Designing a minibinder against an SprT family protein

This site on an SprT family protein from Zooshikella poses a problem of mixed chemistry: aromatic rings lie among amides and charged side chains, so a binder must cover nonpolar surface while satisfying the polar groups beside it. The structures and binding effects described here may be plausible, but all are computed and none is measured.

Target sequence: MPYQAIAQRINSLLKQAETHYQCYFAFPEFFLDLRGSVAGQANWQTNILRFNPALLQQHTEHFLKHTVAHEVAHLVAPNVYGHRIKPHGREWRFVMESVFGVTASRCHRYDISKTGHYPYVYSCACERPHFLSAIRHKRSLRGTDYLCQKCRATLRFTHKLNAENYG

Starting minibinder, 83 residues: MKKVIERAQNLLAGIKDSSDKESVKRRARRLRELMIENGVSESTAYGIEEQAKSLNDSPEEKKAFFEKNKERIEKLLEKQAAQ

The predicted pose of the binder on its target:
């Protein structure tokens, strides 16, 4: 049950924060209404989280460990350190790493900073990843073939990289 | 609705008074079901269930959970009845 798994993870994270900061954090409302490539969103003003159920289903362990913590940290950090902090600044990173024990990454899955304009991942026979732009991806869907320069196999689409999931 | 609030309070009291983890889990599940059946959001209902299941044996923590959620759940259920 996806609601139960998310609620369990949120509760565990808030308990860690309450222990560390010796103060209460209200349990947020959350919704499973995100679609597309956005994994999660947090709104500290309303204490609301939103999650992508398709990405949760496809990447359950990583999503519960990393994505849920990422969004809960966006509720905790402004509550503790004030609302003028940078969203992925040192305060958010401290909550992630020192309070939750989760590796803090501005990109929710991996380092994709150089792939921001090339979010579409393709593979070839030599298993080397290739990063294509949205324009080239659309052309590929319409029948354009792109070849690996090394093994010369036609590139096959595997997945789109997720953008930063702060919301 | 008065009867639903009474049932919710009885489940909360049972969670507070029980040291048996399986009894706490069963009561927390039934409380979640009762709240959802009466219009409380799934995220709130599951949140309260998970908080109940994670209580340690501290009488102070159990009492605080009971006091906090007794009023919260009553207000949530009254709000649904007024709709």
């Amino acid at each position: 049950m996806p609601y139960q798994a998310i609620a369990q993870r949120i509760n565990s994270l808030l308990k860690q924060a309450e222990t560390h900061y010796q103060c209460y954090f209200a349990f947020p409302e959350f919704f499973l209404d995100l679609r597309g490539s956005v994994a999660g969103q947090a709104n500290w003003q309303t204490n609301i989280l939103r999650f992508n159920p398709a990405l949760l289903q496809q990447h359950t362990e990583h999503f519960l460990k990393h994505t849920v913590a990422h969004e809960v940290a966006h509720l905790v950090a402004p509550n503790v350190y004030g609302h003028r902090i940078k969203p992925h600044g040192r305060e958010w990173r401290f909550v992630m790493e020192s309070v939750f024990g989760v590796t803090a990454s501005r990109c929710h899955r991996y380092d994709i900073s150089k792939t921001g304009h090339y979010p579409y991942v393709y593979s070839c026979a030599c298993e080397r990843p290739h990063f294509l732009s949205a324009i080239r991806h659309k052309r590929s869907l319409r029948g354009t073939d792109y070849l690996c320069q090394k093994c010369r196999a036609t590139l096959r689409f595997t997945h789109k990289l997720n953008a930063e999931n702060y919301g | 609705m008065k009867k639903v609030i009474e049932r919710a309070q009885n489940l909360l009291a049972g969670i507070k008074d029980s040291s048996d983890k399986e009894s706490v889990k069963r009561r927390a599940r039934r409380l979640r079901e009762l709240m959802i059946e009466n219009g409380v959001s799934e995220s709130t209902a599951y949140g309260i269930e998970e908080q109940a299941k994670s209580l340690n044996d501290s009488p102070e923590e159990k009492k605080a959970f009971f006091e906090k959620n007794k009023e919260r759940i009553e207000k949530l259920l009254e709000k649904q009845a007024a709709q």

The site spans a target helix running through Tyr3 and Glu18, a loop bearing Tyr24 and Phe27, and a strand bearing Glu29 and Phe30. The binder meets it mainly with its third helix. Each mutant is built on the best design so far, the current lead, and compared with it.

Histidine in place of Lys53 with glutamate in place of Ser54 is strongly disfavored by the calculation. In the starting binder, Lys53 only grazes target Gln4, while Ser54 hydrogen-bonds to target Asn11. The mutant has no reliable docked structure, and the two effects cannot be separated.

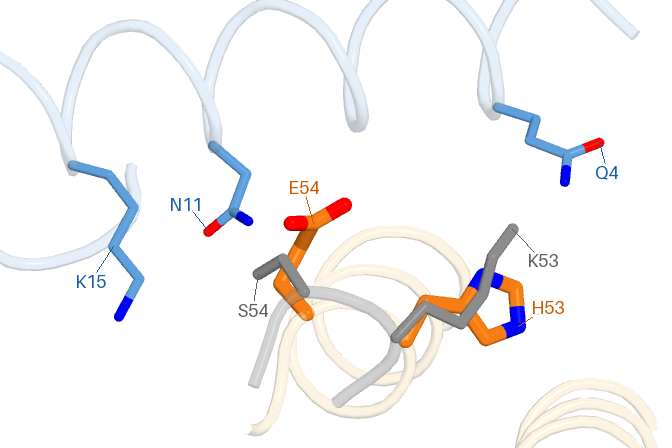
Histidine 53 and glutamate 54 near target Gln4, Asn11 and Lys15, with old side chains gray, new ones orange and target residues blue. Each close-up shows one of several predicted models, with close polar atoms joined by dashes; the text counts only contacts that most of the models share.

Phenylalanine in place of Tyr46 with glycine in place of Glu49 is expected to hurt. The new ring still rests against target Tyr3 and Gln4 and adds Met1, while position 49 gives up a faint touch on Gln4. These contacts explain little; glycine may weaken the third helix, or the tyrosine hydroxyl may matter.

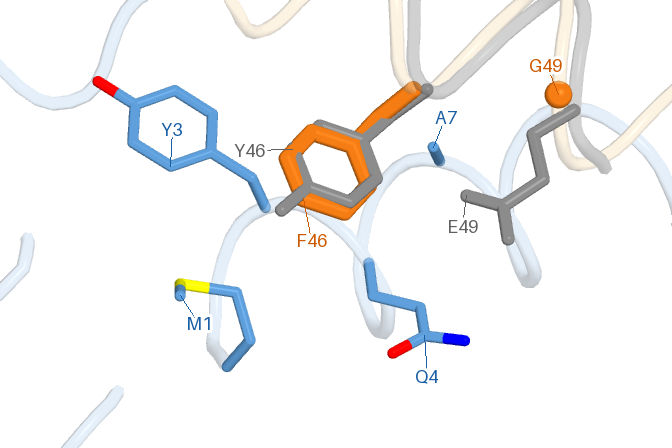
Phenylalanine 46 and glycine 49 with target Met1, Tyr3, Gln4 and Ala7.

Leucine in place of Thr44 with arginine in place of Gln51 is a predicted gain, and this mutant becomes the current lead. Position 44 trades a hydrogen bond to target Glu29 for packing against it. Where glutamine simply lay against target Phe27, arginine packs against Asn11, Leu14 and Phe27, hydrogen-bonds to Asn11 and forms a salt bridge with Glu18. Its long stem and charged tip seem suited to this mixed patch, although leucine may share the credit. Binder Arg72 also gains a hydrogen bond to the Phe27 backbone.

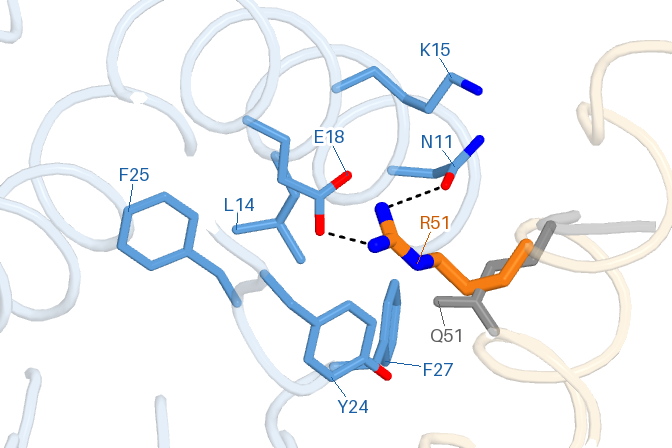
Arginine in place of Gln51, with target Asn11, Leu14, Glu18 and Phe27.

With isoleucine in place of Ser43, the design is much less likely to bind, by the model. Serine, early in the third helix, sits against target Tyr3 and Phe30 and hydrogen-bonds to the Phe30 backbone. Isoleucine is bulkier and has no hydroxyl, which may be why no convincing complex emerges.

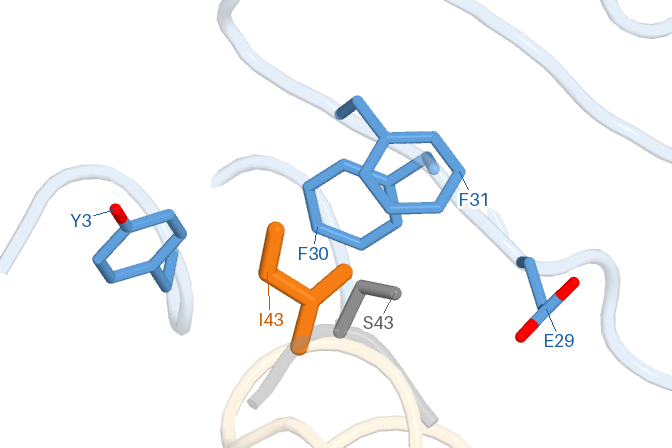
Isoleucine in place of Ser43, with target Tyr3, Glu29 and Phe30.

Lysine in place of Ser41 with valine in place of Glu50 gives a large predicted loss. The binder's loop residue Ser41 had hydrogen-bonded to target Glu29, and Glu50 had lain along Ala7, Gln8 and Asn11. The mutant cannot be docked with confidence, and either mutation could be responsible.

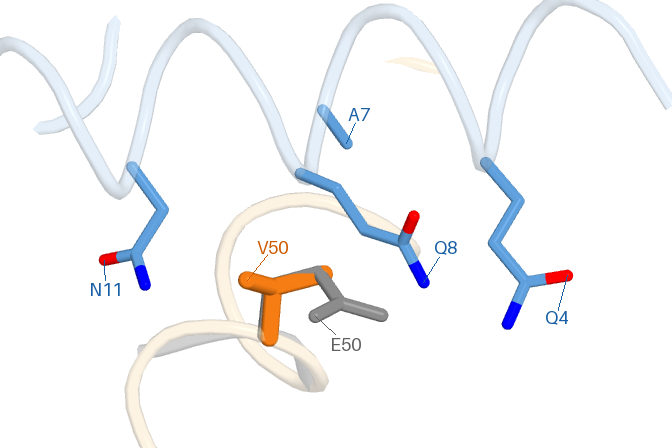
Valine in place of Glu50, laid onto the earlier pose, with target Ala7, Gln8 and Asn11.

Aspartate in place of Ser54 is disfavored by the calculation. In the current lead, serine hydrogen-bonds to target Asn11 and, through its backbone, to Lys15. Aspartate keeps only the Asn11 bond, so a negative charge near that lysine apparently does not make up for the lost bond.

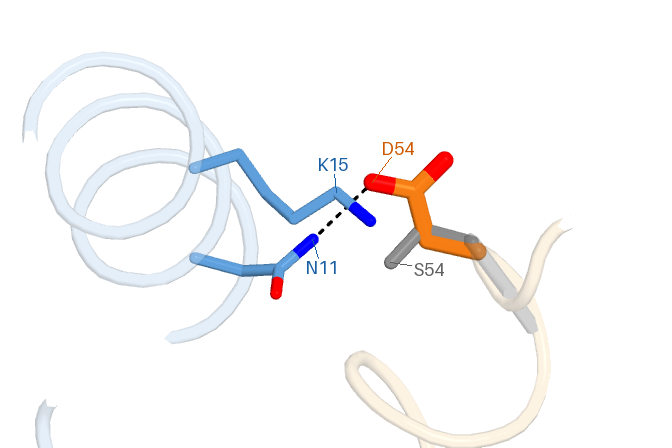
Aspartate in place of Ser54, with target Asn11 and Lys15.

Arginine in place of Lys16 with lysine in place of Glu42 is expected to help, and both are carried forward. Position 16, in the binder's first helix, has no lasting target contact either way, and position 42 packs against target Tyr3 with either charge. Binder Ser43 loses its contact with Tyr3, and Arg72 its bond to Phe27. The contacts do not account for the gain.

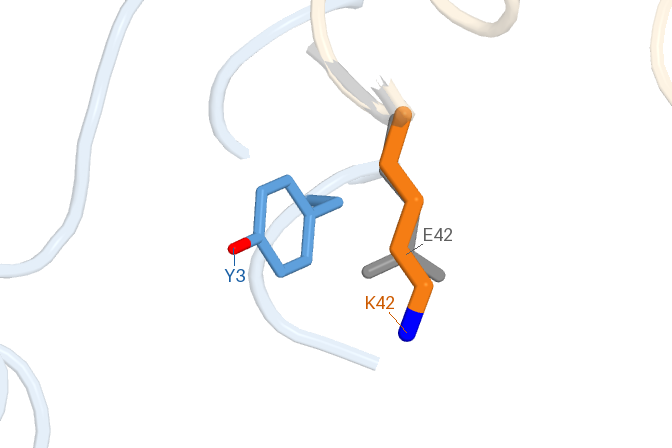
Lysine in place of Glu42, with target Tyr3.

Arginine in place of Lys68 makes the design more likely to bind, by the model, and joins the current lead. Both side chains reach from the binder's fourth helix to pack against target Tyr24. No new contact appears, but arginine's flat, charged end may lie better against an aromatic ring.

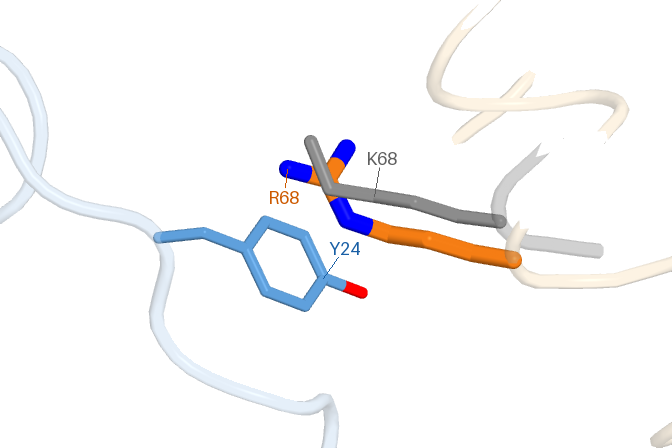
Arginine in place of Lys68, with target Tyr24.

Glutamate in place of Arg51 is a predicted loss. In the current lead, arginine pairs with target Glu18, covers Leu14 and Phe27, and hydrogen-bonds to Asn11 and the Phe25 backbone. Glutamate, shorter and of the same charge as Glu18, merely brushes Asn11 and Tyr24. Binder Arg68 gains a hydrogen bond to Tyr24, but Ser54 loses its bond to Lys15.

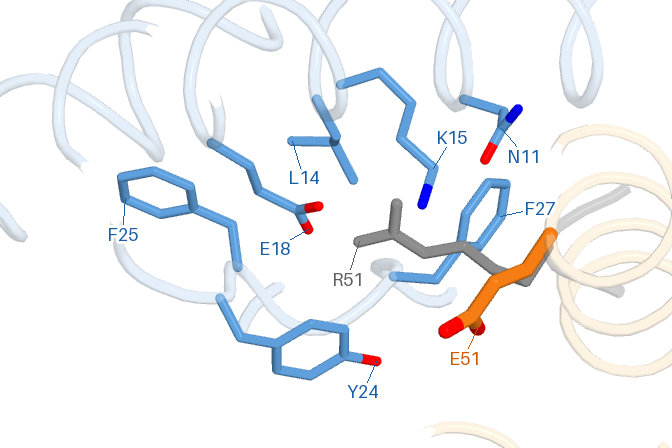
Glutamate in place of Arg51, with target Asn11, Glu18, Tyr24 and Phe27.

The calculation disfavors leucine in place of Tyr46 combined with tyrosine in place of Arg51. Leucine keeps target Tyr3 but loses Gln4. The new tyrosine packs against target Lys15 and Tyr24 and hydrogen-bonds to Glu18, probably a poor exchange for arginine's salt bridge and other contacts. Binder Glu61 also comes close to the like-charged Glu18, and Ser54 lets go of Lys15.

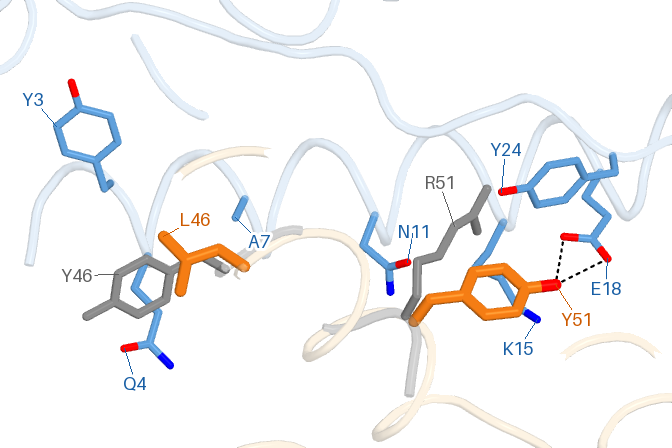
Leucine 46 and tyrosine 51 with target Tyr3, Gln4, Lys15, Glu18 and Tyr24.

Aspartate in place of Lys42 with valine in place of Ser43 is expected to hurt badly. Position 42 still touches target Tyr3. Valine packs against target Tyr3, Glu29 and Phe30 but forfeits serine's hydrogen bond to the Phe30 backbone, and binder Ser54 loses its bond to Lys15. The isoleucine result makes the missing hydroxyl a likely cause, though aspartate may contribute.

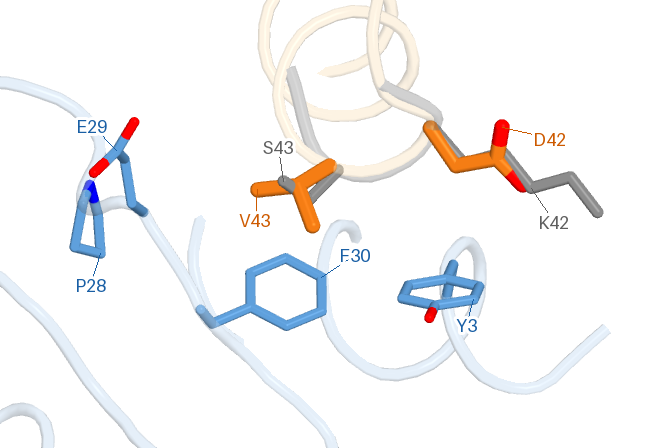
Aspartate 42 and valine 43 with target Tyr3, Glu29 and Phe30, the old binder laid onto the new pose.

Glutamate in place of Ser54, this time alone, leaves the design less likely to bind, by the model. The backbone bond to target Lys15 survives, but the bond to Asn11 goes. Each acidic residue thus keeps only one of serine's two links, suggesting that the small hydroxyl fits this spot better.

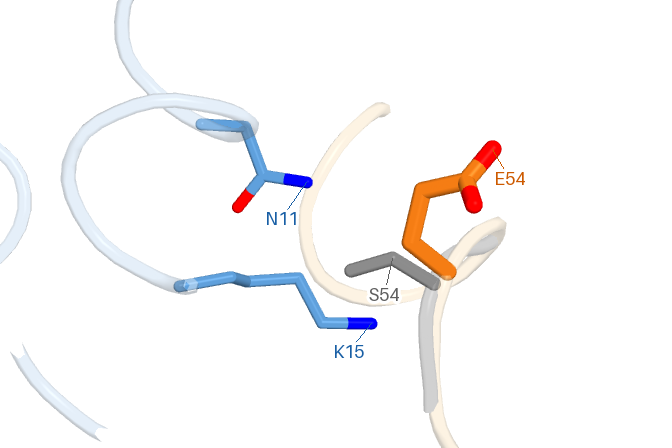
Glutamate in place of Ser54, with target Asn11 and Lys15.

Phenylalanine in place of Arg51 brings a large predicted loss. The ring settles against target Asn11 and Lys15, away from Leu14 and Phe27, and can supply neither arginine's hydrogen bonds nor its salt bridge. New hydrogen bonds from binder Glu50 to target Gln4 and from Ser54 to Lys15 evidently fail to compensate.

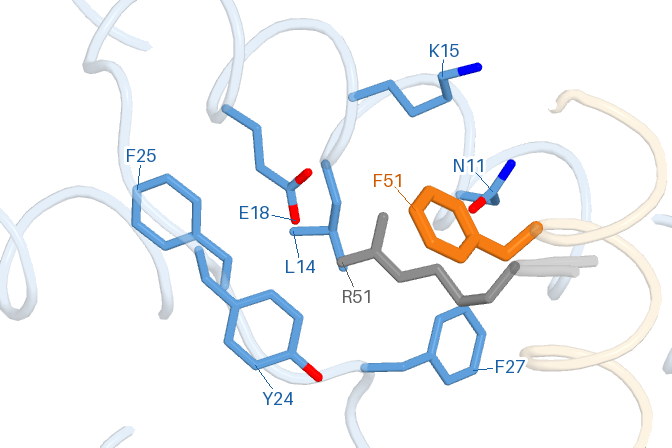
Phenylalanine in place of Arg51, with target Asn11, Leu14, Lys15, Glu18 and Phe27.

Tyrosine in place of Lys42 with histidine in place of Arg51 is heavily disfavored by the calculation. Position 42 again packs against target Tyr3, and binder Glu50 gains a bond to Gln4. Histidine, short and mostly uncharged, scarcely reaches target Asn11 and makes none of arginine's other contacts, so it is the likelier cause.

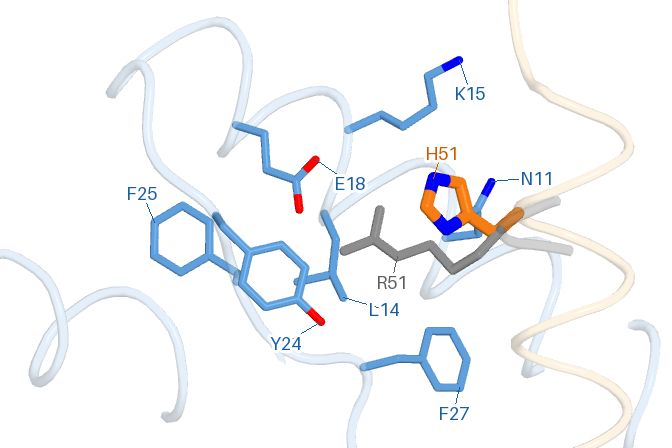
Histidine in place of Arg51, with target Asn11, Leu14, Glu18 and Phe27.

With aspartate in place of Ser43 and glutamate in place of Arg51, the design is far less likely to bind, by the model. No dependable pose is found. Both original residues bonded to the target's backbone, at Phe30 and Phe25, and carboxylates cannot normally act as hydrogen-bond donors. Glutamate alone cost less, which suggests that aspartate adds to the damage.

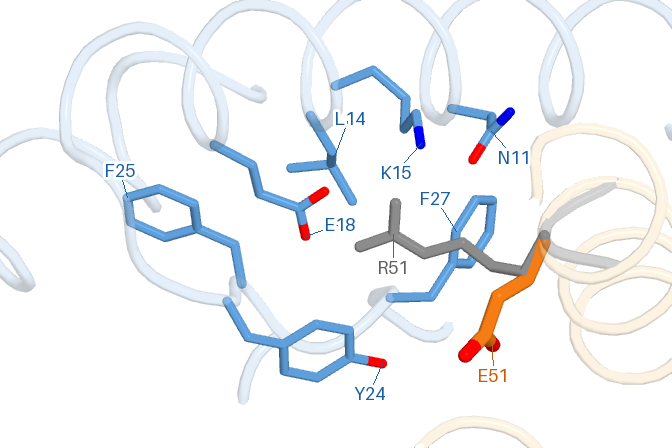
Glutamate in place of Arg51, laid onto the earlier pose, with target Asn11, Glu18, Phe25 and Phe27.

Glutamine in place of Glu50 with glutamate in place of Arg51 is expected to hurt greatly. Glutamine preserves the packing on target Ala7, Gln8 and Asn11, but the position's backbone bond to Asn11 disappears. At position 51, a hydrogen bond to target Tyr24 replaces arginine's whole network, and binder Ser54 loses Lys15. The drop exceeds that for the position 51 glutamate alone, so even this conservative mutation at 50 appears costly.

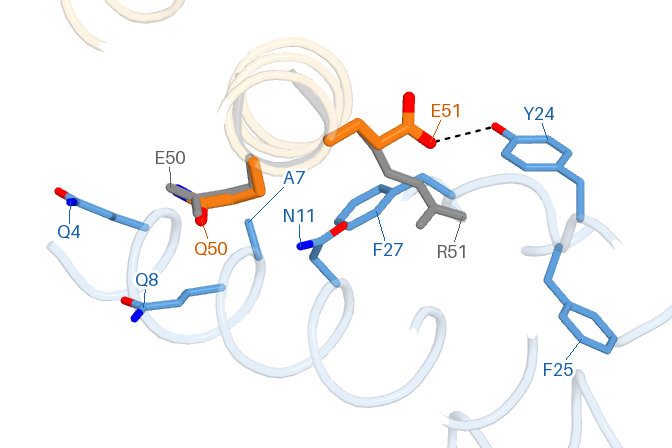
Glutamine 50 and glutamate 51 with target Ala7, Gln8, Asn11 and Tyr24.

Serine in place of Glu50 with glutamine in place of Arg68 is a large predicted loss. Serine holds on to target Asn11 but no longer covers Ala7 and Gln8. Glutamine still packs against target Tyr24, now without a positive charge, and binder Arg72 regains its bond to the Phe27 backbone. Either the shorter reach at 50 or the lost charge at 68 could matter.

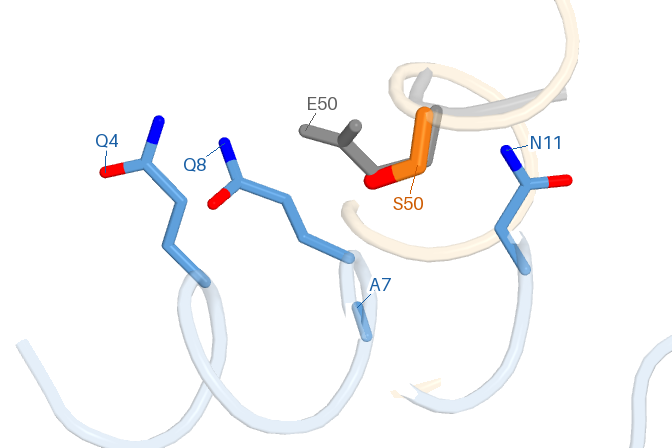
Serine in place of Glu50, with target Ala7, Gln8 and Asn11.

The calculation strongly disfavors aspartate in place of Gly47 together with aspartate in place of Glu50. Glycine lay just within reach of target Ala7 and Phe27, where a charged side chain may be crowded, and the shorter acid at 50 may not span Ala7, Gln8 and Asn11. Without a trustworthy complex, both explanations remain tentative.

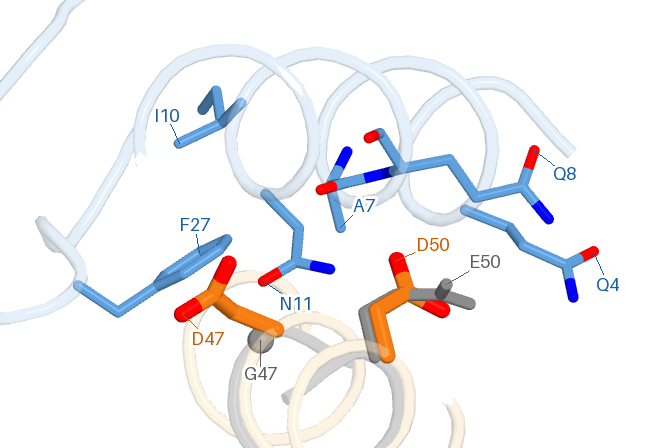
Aspartates 47 and 50, laid onto the earlier pose, with target Ala7, Gln8, Asn11 and Phe27.

The best design overall carries Arg16, Lys42, Leu44, Arg51 and Arg68. The calculation favors it by a wide margin over the starting binder and models its interface with confidence.

Final sequence: MKKVIERAQNLLAGIRDSSDKESVKRRARRLRELMIENGVSKSLAYGIEERAKSLNDSPEEKKAFFERNKERIEKLLEKQAAQ

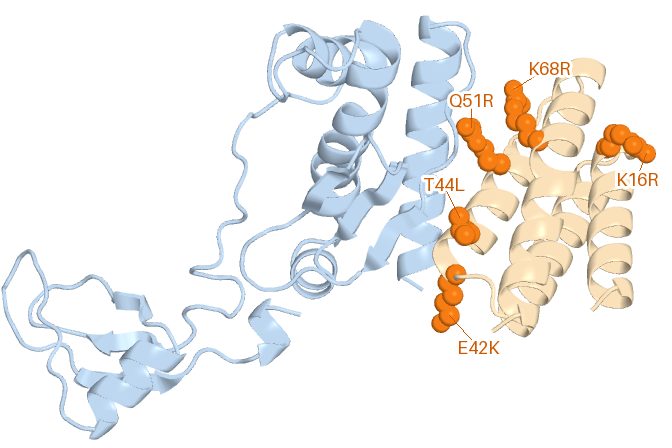
The final complex, with the target pale blue, the binder pale orange and side chains that differ from the start as orange spheres.

The predictions favor a long, positive side chain at binder position 51, where arginine covers target Leu14 and Phe27 and pairs with Glu18. They favor small hydroxyls at 43, for the target's Phe30 backbone, and at 54, beside Asn11 and Lys15, along with arginine at 68 against Tyr24. On less direct evidence from paired mutations, they support keeping Glu50 along the target helix with Gly47 nearby, Tyr46 and Lys42 against target Tyr3, and Ser41 and Leu44 at target Glu29. They argue against acids or rings at 51, branched nonpolar residues at 43, acids at 54, and probably shortening or neutralizing Glu50.